Mutating an antibody Fv against Frankia shikimate kinase

The target was shikimate kinase from an unclassified Frankia, possibly a single domain of the full protein. The site combined a helix near the N-terminus, the last helix, several nearby loops and the C-terminal tail.

Target sequence: MTVVLVGRSGVGKSTTANVLAELTGRALVEVGDVVRSGAVQAGRSPLDHARQVIGSGDETHFVRRAIDEVRRRGPSVIVGPRLPAELAYLRRELPPVLAIGLLLPTAQRWARIARRSSAFDPAAQAVRDEIEENWGLARTLADCDWRISTVGSPRAVVVECLRHWSRFGASAAI

Starting Fv: VH: EVQLVQSGAEVKKPGESLKISCKGSGYTFTRSHIHWVRQAPGQRLEWMGSIIVILNEPAYNQKFKDRFVFSLDTSVSTAYLQISSLKAEDTAVYYCARADFGDDNYWGQGTTVTVSS VL: DIQMTQSPSSVSASVGDRVTITCSASQGIGNYLNWYQQKPGKAPKLLIYHARYLQSGVPSRFSGSGSGTDFTLTISSLQPEDFATYYCQYFYKDDVTFGGGTKLEIK

The predicted pose of the binder on its target:
């Protein structure tokens, strides 16, 4: 079984994914790492690289490379798909998929980002949020099997993820 | 090799209690959850509930919220099912099953419980 | 709550026959259906998960199909070792329900 975590920047999805992967003995596969690696090779920022690839119509480019990693490393937690086409592709290629959307109100997300970076710029973050929304991130979150608020502690979020995982229809099969 | 070994058959009278053990080996016990399933003679399988090992957190089917208790002893990689105030209708084979996050499931051999006066 | 109805309750067939077993849910359950085989005195064995995926080590003569409310397990060429009772199982979130079973007898 593959677990997929979806969320906006600053929601805590990488923190949640790291703990979840460690506790379950799964590999951690970050779509963002695939984006960043390709961006270095292209000589562009990660956001500009993602916009170019998605804008060319290749909406599954990054998750295809993430799937290659899953097939090499075995059972995984995947974090960072953003597009409806990305989640749909993962469900087609790596069934069964448990998709969990992570939610946090904008003010709290931005506060978390600002604590991690002295260079936080609200105007730049608003542009990034709008780009991700234009990619259909709200639709992708709606298409998840579960949605969990990350207002609480990182541990509480991981506990809720484990509860949903234990109750997912393939758990007796896995 | 993953194995679940259950305790032996029990013959009990109504009103007594028992505790079935399920010992896991060949995997990291805390990286799984254990399901309990029973089967009365000639009847379908019944899901009783599960326990998330890392959390020590049971979840019961509503039918089994009374008289049935799931527990763990992680120091010996063992899950337990305790049944109190036994009734004749508790006569069944009781199975533990391990589900791992991405691996095949595995079942114990079953524990036959007979409750008769 | 979701009810799972299996059909037929028993079937008699010869080695080499194609056998189909059906499972119907009282409401739509997507693809959250598993198939189990159980031989007398043995624990159940998972055959098919998520409606159509073959469990590791299960022979390719077993296949699953369907979605929503109606599901089918097919054995394409029955073997002597396939004599067993077959159960469908709905399993999603807090709802785990087995079907009544189909006993497969070899003529």
């Amino acid at each position: 079984m593959t677990v997929v975590l979806v969320g906006r920047s600053g929601v805590g999805k990488s923190t949640t994914a790291n703990v979840l992967a460690e506790l379950t003995g799964r590999a951690l596969v970050e779509v963002g790492d695939v984006v960043r690696s390709g961006a270095v090779q292209a000589g562009r920022s990660p956001l500009d690289h993602a916009r170019q690839v998605i804008g060319s119509g290749d909406e599954t480019h990054f998750v295809r490379r993430a799937i290659d990693e899953v097939r090499r490393r075995g059972p995984s937690v995947i974090v960072g798909p953003r597009l409806p086409a990305e989640l749909a592709y993962l469900r087609r290629e790596l069934p069964p998929v448990l998709a969990i959307g992570l939610l946090l109100p904008t003010a709290q997300r931005w506060a978390r980002i600002a604590r991690r970076s002295s260079a936080f710029d609200p105007a730049a973050q608003a542009v990034r949020d709008e780009i991700e929304e234009n990619w259909g991130l709200a639709r992708t979150l709606a298409d998840c099997d579960w949605r969990i608020s990350t207002v609480g502690s990182p541990r509480a979020v991981v506990v809720e993820c484990l509860r949903h995982w234990s109750r997912f229809g393939a758990s007796a099969a896995i | 090799e993953v194995q679940l070994v259950q305790s032996g058959a029990e013959v009990k009278k109504p009103g007594e209690s028992l505790k079935i053990s399920c010992k896991g080996s060949g995997y990291t016990f805390t990286r799984s959850h254990i399901h309990w399933v029973r089967q009365a003679p000639g009847q379908r399988l019944e899901w009783m509930g599960s326990i998330i090992v890392i959390l020590n957190e049971p979840a019961y089917n509503q039918k089994f919220k009374d008289r049935f208790v799931f527990s763990l002893d992680t120091s010996v990689s063992t899950a337990y099912l305790q049944i109190s105030s036994l009734k004749a209708e508790d006569t069944a084979v009781y199975y533990c099953a391990r589900a791992d996050f991405g691996d095949d499931n595995y079942w114990g051999q079953g524990t036959t419980v007979t409750v008769s006066s | 709550d979701i009810q799972m109805t299996q059909s037929p309750s028993s079937v008699s067939a010869s080695v080499g026959d194609r056998v189909t077993i059906t499972c119907s849910a009282s409401q739509g359950i997507g693809n959250y259906l598993n198939w189990y085989q159980q031989k007398p005195g043995k624990a159940p064995k998972l055959l098919i998960y998520h409606a159509r995926y073959l469990q590791s080590g299960v022979p390719s003569r077993f296949s699953g199909s369907g979605s929503g409310t109606d599901f089918t397990l097919t054995i394409s060429s029955l073997q002597p070792e396939d004599f067993a009772t077959y159960y469908c199982q709905y399993f999603y979130k807090d709802d785990v329900t087995f079907g009544g079973g189909t006993k497969l007898e070899i003529k």

Every structure and outcome here reflects a computed view of the interface, and none was measured in a lab. Binder residues carry H: or L: for the heavy or light chain, and target residues have no prefix. Numbering is sequential along each chain.

At the start, H:Ile52, H:Ile54 and H:Leu55 covered the helical surface around Leu23, Val159, Leu162, Arg163 and Ser166, while H:Phe101 lay against Thr24 and Trp165. H:Glu57 and L:Asp94 formed salt bridges with Arg163 and Arg167, respectively. Light-chain aromatics met Pro95, Pro96 and the tail.

Design 1. H:His33Asp/L:Phe91Tyr was expected to be a stronger binder than the starting Fv and became the current lead. H:His33 had rested against Ser166, and the aspartate added a hydrogen bond to it. In CDR-L3, the ring at L:91 kept Ala172 and exchanged Gly169 for Ser171. Elsewhere, H:Asp103 gained a salt bridge with Arg26, and L:Lys93 lost its backbone hydrogen bond with Arg167. A good acceptor for the Ser166 hydroxyl plausibly helped, but neither mutation was tested alone.

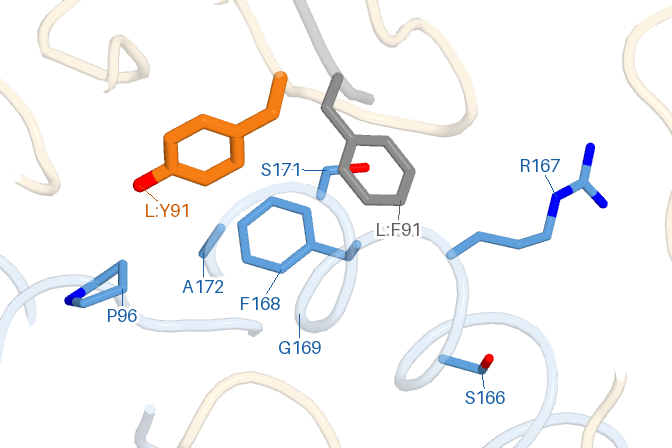
L:Phe91Tyr near Gly169, Ser171 and Ala172, with the old side chain gray, the new one orange and target residues blue. The close-ups each come from a single predicted structure, whose polar contacts are dashed; some don't hold up in repeat predictions, and the text doesn't count them.

Design 2. H:Gly102Phe/L:Tyr53Asp/L:Tyr92His was expected to be a far weaker binder and was dropped. In the lead, H:Gly102 of CDR-H3 grazed Met1 and the tail, L:Tyr53 lay on Pro95, and L:Tyr92 touched Phe168 and hydrogen-bonded to Asp145. The variant could not be placed reliably, so its contacts were unknown. Crowding by the phenylalanine or loss of either tyrosine could have been responsible.

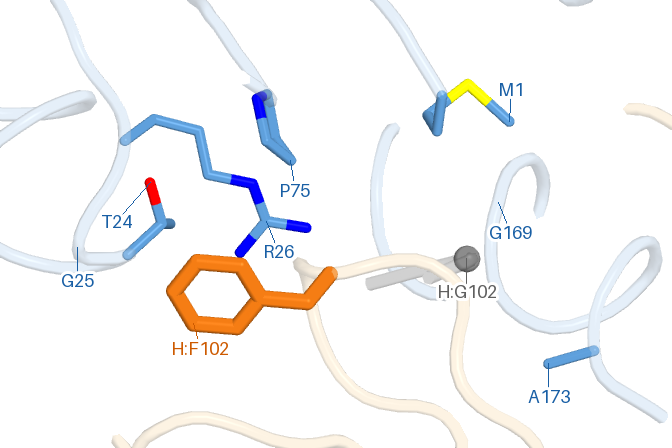
H:Gly102Phe laid onto the earlier pose, near Met1, Arg26, Gly169 and Ala173.

Design 3. With H:Gly102Thr/L:Tyr32Arg, a much weaker binder was expected, and the lead stood. No dependable binding geometry emerged. Threonine put a branched side chain where glycine had only skimmed the target, and arginine replaced a CDR-L1 ring that had leaned on Phe168. Either loop strain or a charge beside that hydrophobic residue might have explained the result.

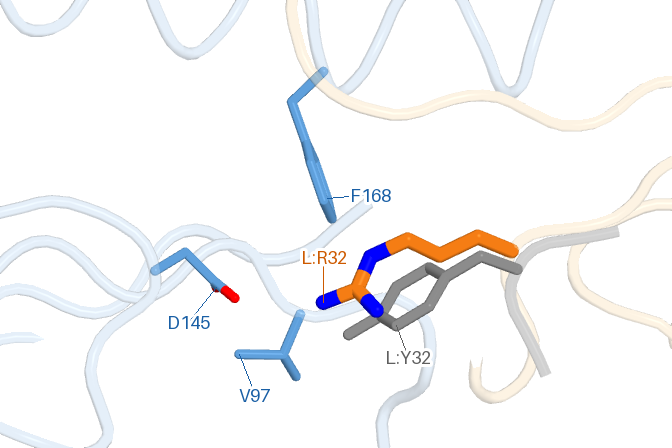
L:Tyr32Arg superimposed on the earlier pose, with Val97, Asp145 and Phe168.

Design 4. H:Asp33Asn/H:Asp104Lys/L:Asp94Gly gave an expected gain in binding strength and was carried forward. In CDR-L3, L:Gly94 traded the aspartate's salt bridge with Arg167 for a backbone-to-backbone hydrogen bond with the same residue, perhaps helped by glycine's flexibility. H:Asn33 only brushed Ser166, without the earlier hydrogen bond. H:Lys104 made no lasting contact where the aspartate had grazed Ala173, and H:Asp100 lost its polar links to Arg26. The contacts alone did not explain the gain, and no single mutation could be credited.

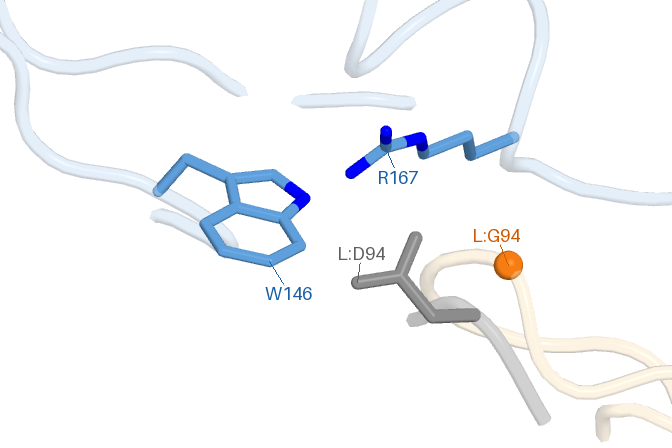
L:Asp94Gly beside Trp146 and Arg167.

Design 5. L:Tyr49Val/L:Gln89Asn/L:Gly94Asp was expected to be a weaker binder and was not kept. The framework residue L:Tyr49 had covered Pro96, whereas valine merely skimmed Ala173. Shortening L:Gln89 removed a faint contact with Ser171, and L:Asp94 recovered the Arg167 salt bridge in place of the backbone bond. Aromatic rings sit well against proline, so uncovering Pro96 was a plausible cost, though it was not isolated.

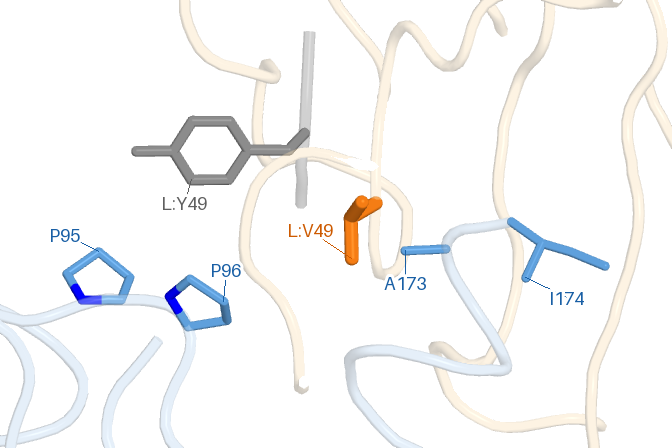
L:Tyr49Val with Pro95, Pro96, Ala173 and Ile174.

Design 6. H:Arg31His left expected binding about the same, and the current lead was retained. Histidine lay against Thr24 and Gly25 just as arginine had, while H:Ile54, H:Asp100 and H:Asn105 picked up contacts with no clear net benefit. This CDR-H1 position apparently did not require a full positive charge.

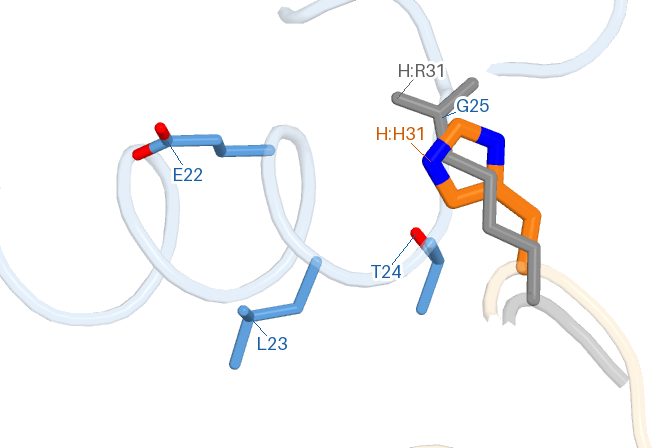
H:Arg31His alongside the stretch from Glu22 to Gly25.

Design 7. H:Leu55Arg/H:Phe101Lys/L:Tyr92His was expected to be a far weaker binder and was discarded. H:Leu55 had covered Val159 and Leu162, H:Phe101 had nestled among Thr24, Leu162 and Trp165, and L:Tyr92 had engaged Asp145 and Phe168. The variant's placement was too uncertain to assign new contacts. Positive charges probably suited this hydrophobic patch poorly, especially with Arg163 nearby, although the histidine may also have contributed.

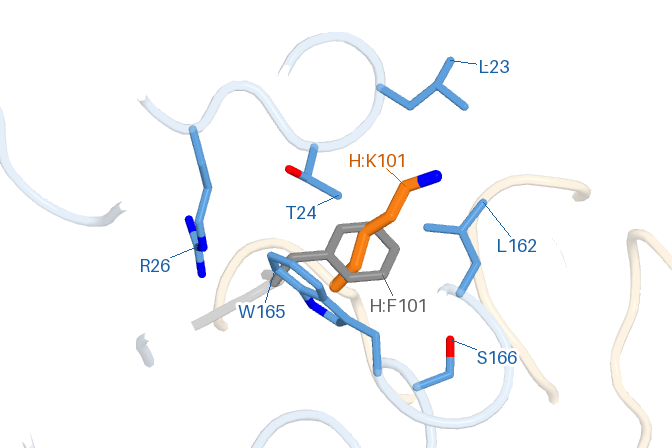
H:Phe101Lys among Thr24, Leu162, Trp165 and Ser166.

Design 8. A stronger binder was expected from H:Gly102Asn, which became the current lead. The glycine had by then formed a backbone hydrogen bond with Met1; asparagine instead lightly touched Thr24, Gly25, Arg26 and Pro75. H:Asp103 now met Met1, while H:Arg31 and H:Asn105 hydrogen-bonded to the backbones of Leu23 and Ala173, respectively. The benefit may therefore have come from a resettling of the surrounding loops. The position could evidently hold a side chain, despite designs 2 and 3.

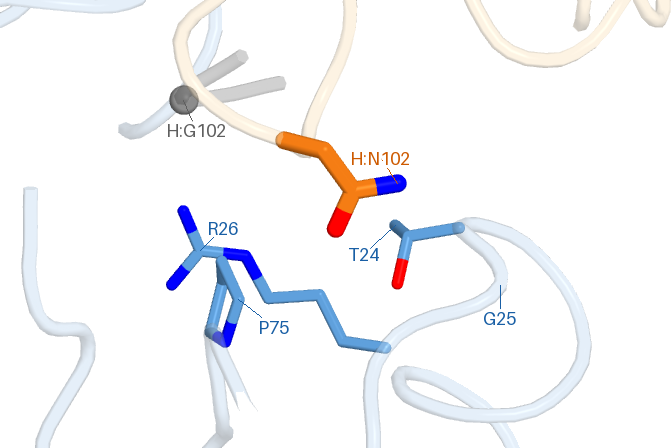
H:Gly102Asn with Thr24, Gly25, Arg26 and Pro75, the old binder laid onto the new pose.

Design 9. H:Asn33His, a return to the starting residue, was expected to be a weaker binder, so asparagine stayed. In the current lead, H:Asn33 both touched Ser166 and hydrogen-bonded to it. Histidine preserved the touch but lost the bond, which suggested that a compact polar side chain was better placed to meet the serine.

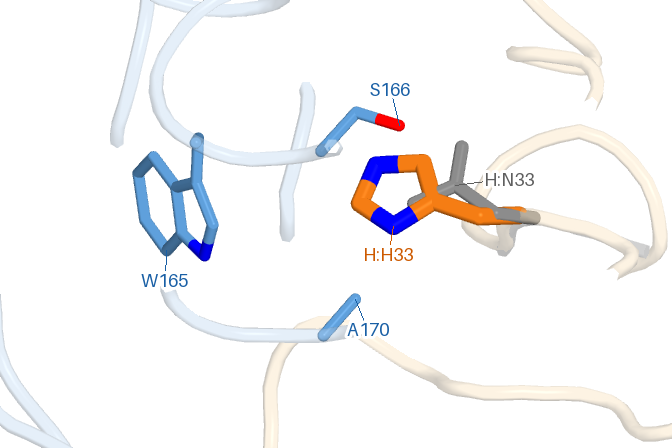
H:Asn33His near Trp165, Ser166 and Ala170.

Design 10. H:Ile52Val lowered the expected binding strength and was set aside. The CDR-H2 isoleucine had pressed against Arg163 and Ser166, but valine, one carbon smaller, scarcely reached Ser166. The hydrogen bond from H:Asn33 to that serine also disappeared. Isoleucine seemed both to fill space along the helix and to support the neighbouring polar contact.

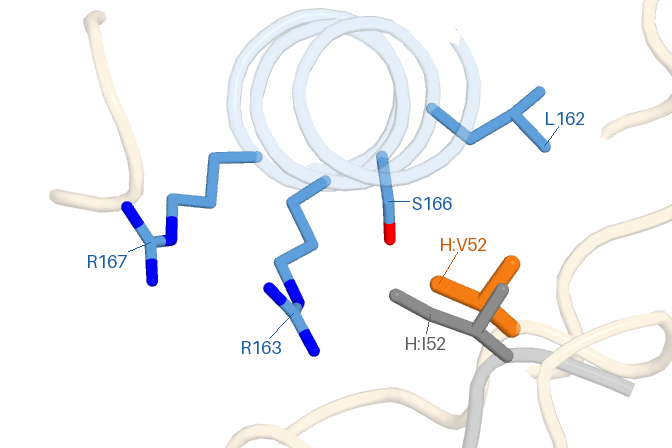
H:Ile52Val facing Leu162, Arg163, Ser166 and Arg167.

Design 11. For H:Arg31Thr, the expectation was a much weaker binder, and arginine was kept. It had hydrogen-bonded to the backbones of Glu22 and Leu23 while lying across Thr24 and Gly25. Threonine managed only a glancing contact with Leu23. Since histidine had been tolerated in an earlier lead, the likely problem was insufficient reach to this helix end, more than loss of charge.

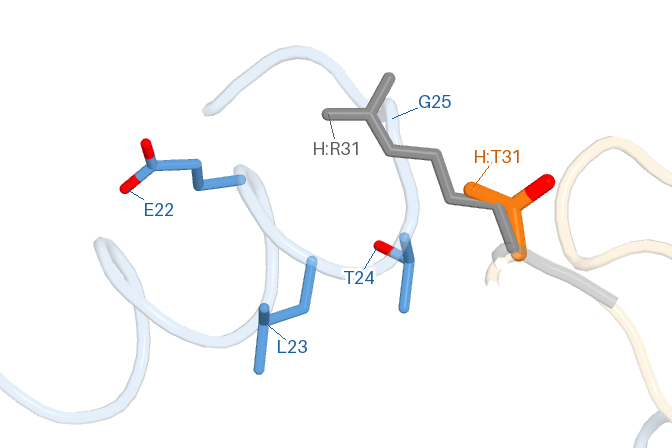
H:Arg31Thr next to Glu22, Leu23, Thr24 and Gly25.

Design 12. H:Phe101Tyr was expected to be a stronger binder and took over as the current lead. Tyrosine preserved the ring's contacts with Thr24, Leu162 and Trp165 and the backbone hydrogen bond to Arg26, and it added a hydrogen bond to Ser166. H:Ile54 also reached Leu162. The hydroxyl apparently used a polar partner at the rim of the hydrophobic patch, outweighing the loss of light-chain tyrosine contacts with Phe168 and of the bond from H:Asn105 to Ala173.

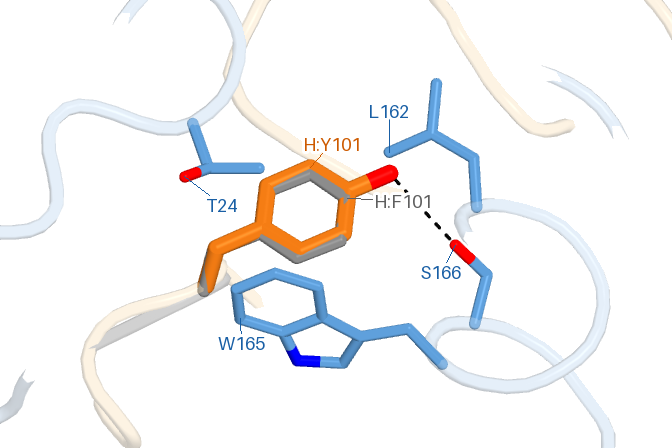
H:Phe101Tyr with Thr24, Leu162, Trp165 and Ser166.

Design 13. H:Ala99Tyr/H:Asn105Glu/L:Tyr32His was expected to be a far weaker binder and was dropped. The Fv shifted on the target. Where alanine had grazed the tail's end, H:Tyr99 engaged Trp165, Ser166 and Arg167. H:Glu105 lost the asparagine's contact with Ile174, and L:His32 met Asp145 and Ser171 instead of Ala170. H:Arg31 also let go of Glu22 and Gly25, and H:His35 of Ile174. The new contacts seemingly could not replace the established ones.

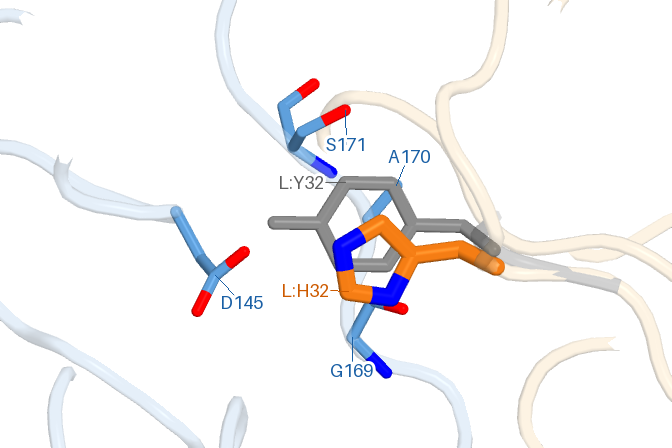
L:Tyr32His near Asp145, Ala170 and Ser171, the old binder laid onto the new pose.

Design 14. H:Asn105Glu alone was also expected to bind much more weakly, leaving the lead in place. This CDR-H3 asparagine had rested on Ile174, whereas glutamate only brushed Ile174 and Phe168. The Fv moved again: H:Trp107 and L:Tyr36 lost their hydrogen bonds to the Ile174 backbone, and H:Tyr101 lost its bond to Ser166. An acid near the target's terminal carboxylate may have unsettled the tail in this sequence context.

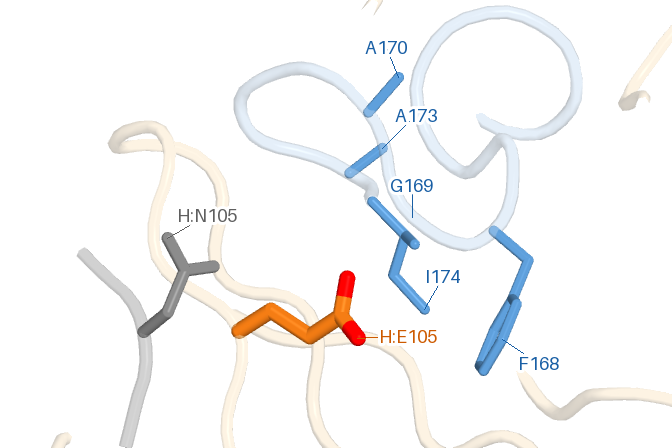
H:Asn105Glu with Phe168, Ala173 and Ile174.

Design 15. H:Ala99Tyr by itself was expected to be a comparable binder and was not adopted. In place of alanine's faint contacts with Ala173 and Ile174, tyrosine hydrogen-bonded to Trp165 and lay against Ala170. However, H:Asn33 lost its bond to Ser166, H:Glu57 its salt bridge with Arg167, and H:Tyr101 its contact with Leu162. Gains and losses appeared to cancel, making this mutation a less likely cause of the decline in design 13 than the glutamate.

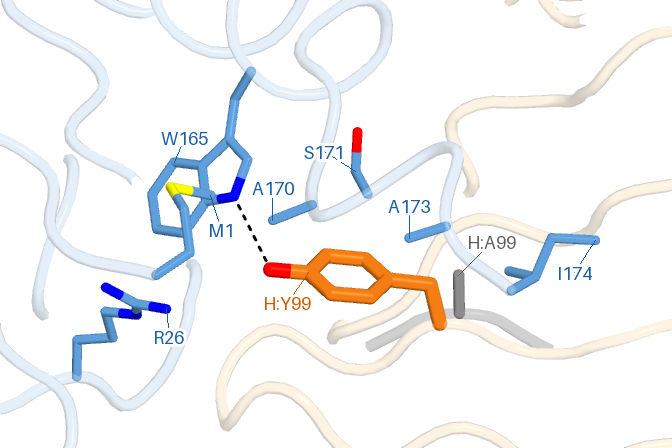
H:Ala99Tyr among Trp165, Ala170, Ala173 and Ile174.

Design 16. Expected binding was essentially unchanged by H:Ile34Met/H:Asn105Glu/L:Tyr53His, and the lead stood. Neither residue at H:34 held a contact with the target, and L:His53 only skimmed Pro95 where tyrosine had covered both prolines. Light-chain contacts with Asp145, Phe168 and Gly169 appeared as heavy-chain bonds to Ser166 and Arg167 were lost. Here H:Glu105 stayed against Ile174, so charge repulsion could not be the whole explanation for design 14. The contacts did not reveal how the accompanying mutations made glutamate tolerable.

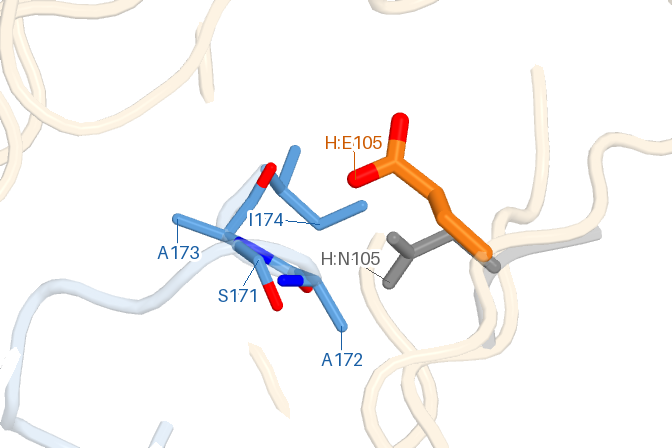
H:Asn105Glu beside Ser171, Ala172, Ala173 and Ile174.

Design 17. H:Asn105Tyr was expected to be neither a stronger nor a weaker binder and was not kept. The ring retained the asparagine's contact with Ile174 and extended to Ala173. There seemed to be room for a large neutral residue, but little to gain from it.

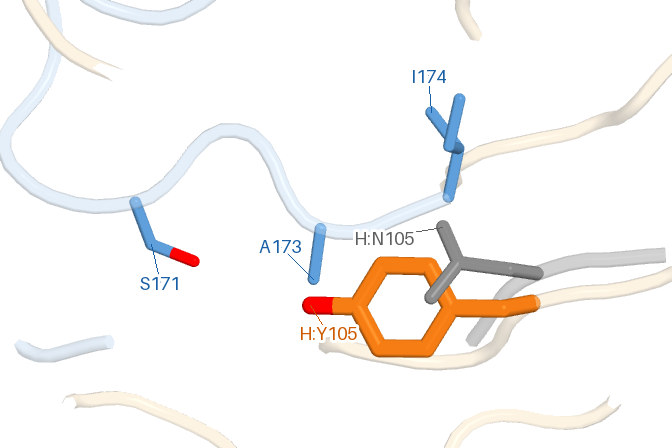
H:Asn105Tyr near Ser171, Ala173 and Ile174.

Design 12 was the best overall. It had a confidently predicted interface and was expected to be a far stronger binder than the starting Fv, from which it differed by H:His33Asn/H:Phe101Tyr/H:Gly102Asn/H:Asp104Lys/L:Phe91Tyr/L:Asp94Gly.

Final Fv: VH: EVQLVQSGAEVKKPGESLKISCKGSGYTFTRSNIHWVRQAPGQRLEWMGSIIVILNEPAYNQKFKDRFVFSLDTSVSTAYLQISSLKAEDTAVYYCARADYNDKNYWGQGTTVTVSS VL: DIQMTQSPSSVSASVGDRVTITCSASQGIGNYLNWYQQKPGKAPKLLIYHARYLQSGVPSRFSGSGSGTDFTLTISSLQPEDFATYYCQYYYKGDVTFGGGTKLEIK

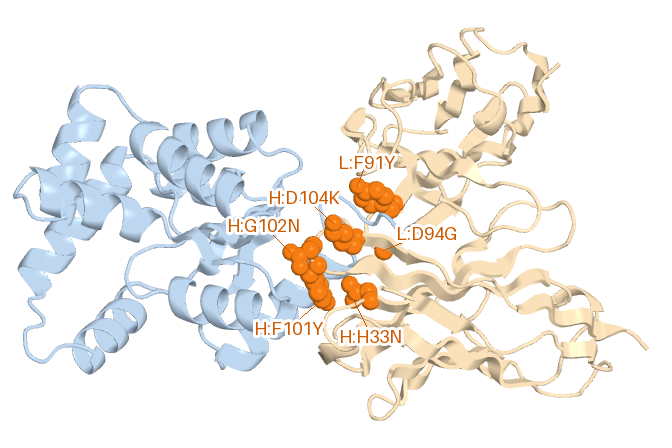
The whole final complex, with the target pale blue, the binder pale orange and side chains that differ from the start as orange spheres.

On the target's helices, the predictions favored hydrophobic cover edged with hydrogen bonds. Tyrosine suited H:101, where it met Thr24, Leu162 and Trp165 and bonded to Ser166. That serine was also served by a compact polar residue at H:33 and by isoleucine at H:52. H:31 needed enough reach to cover Thr24 and Gly25, as arginine and histidine did, and asparagine was preferred to glycine at H:102. H:Ile54 and H:Leu55 covered the adjoining nonpolar surface, while H:Glu57 and H:Asp103 paired with target arginines, although none of these four was varied alone.

Around the tail, the favored arrangement held Ile174 among H:His35, H:Asn105, H:Trp107 and L:Tyr36, with L:Tyr91 along Ala170 to Ala172 and light-chain aromatics over Pro95 and Pro96. L:Tyr91, L:Gly94 and H:Lys104 were supported only in combinations. The predictions argued against shortening H:31 or H:52, against histidine at H:33, and against glutamate at H:105, which was tolerated in only one combination. Less directly, they disfavored positive charges on the hydrophobic patch and removal of the light-chain tyrosines at the interface.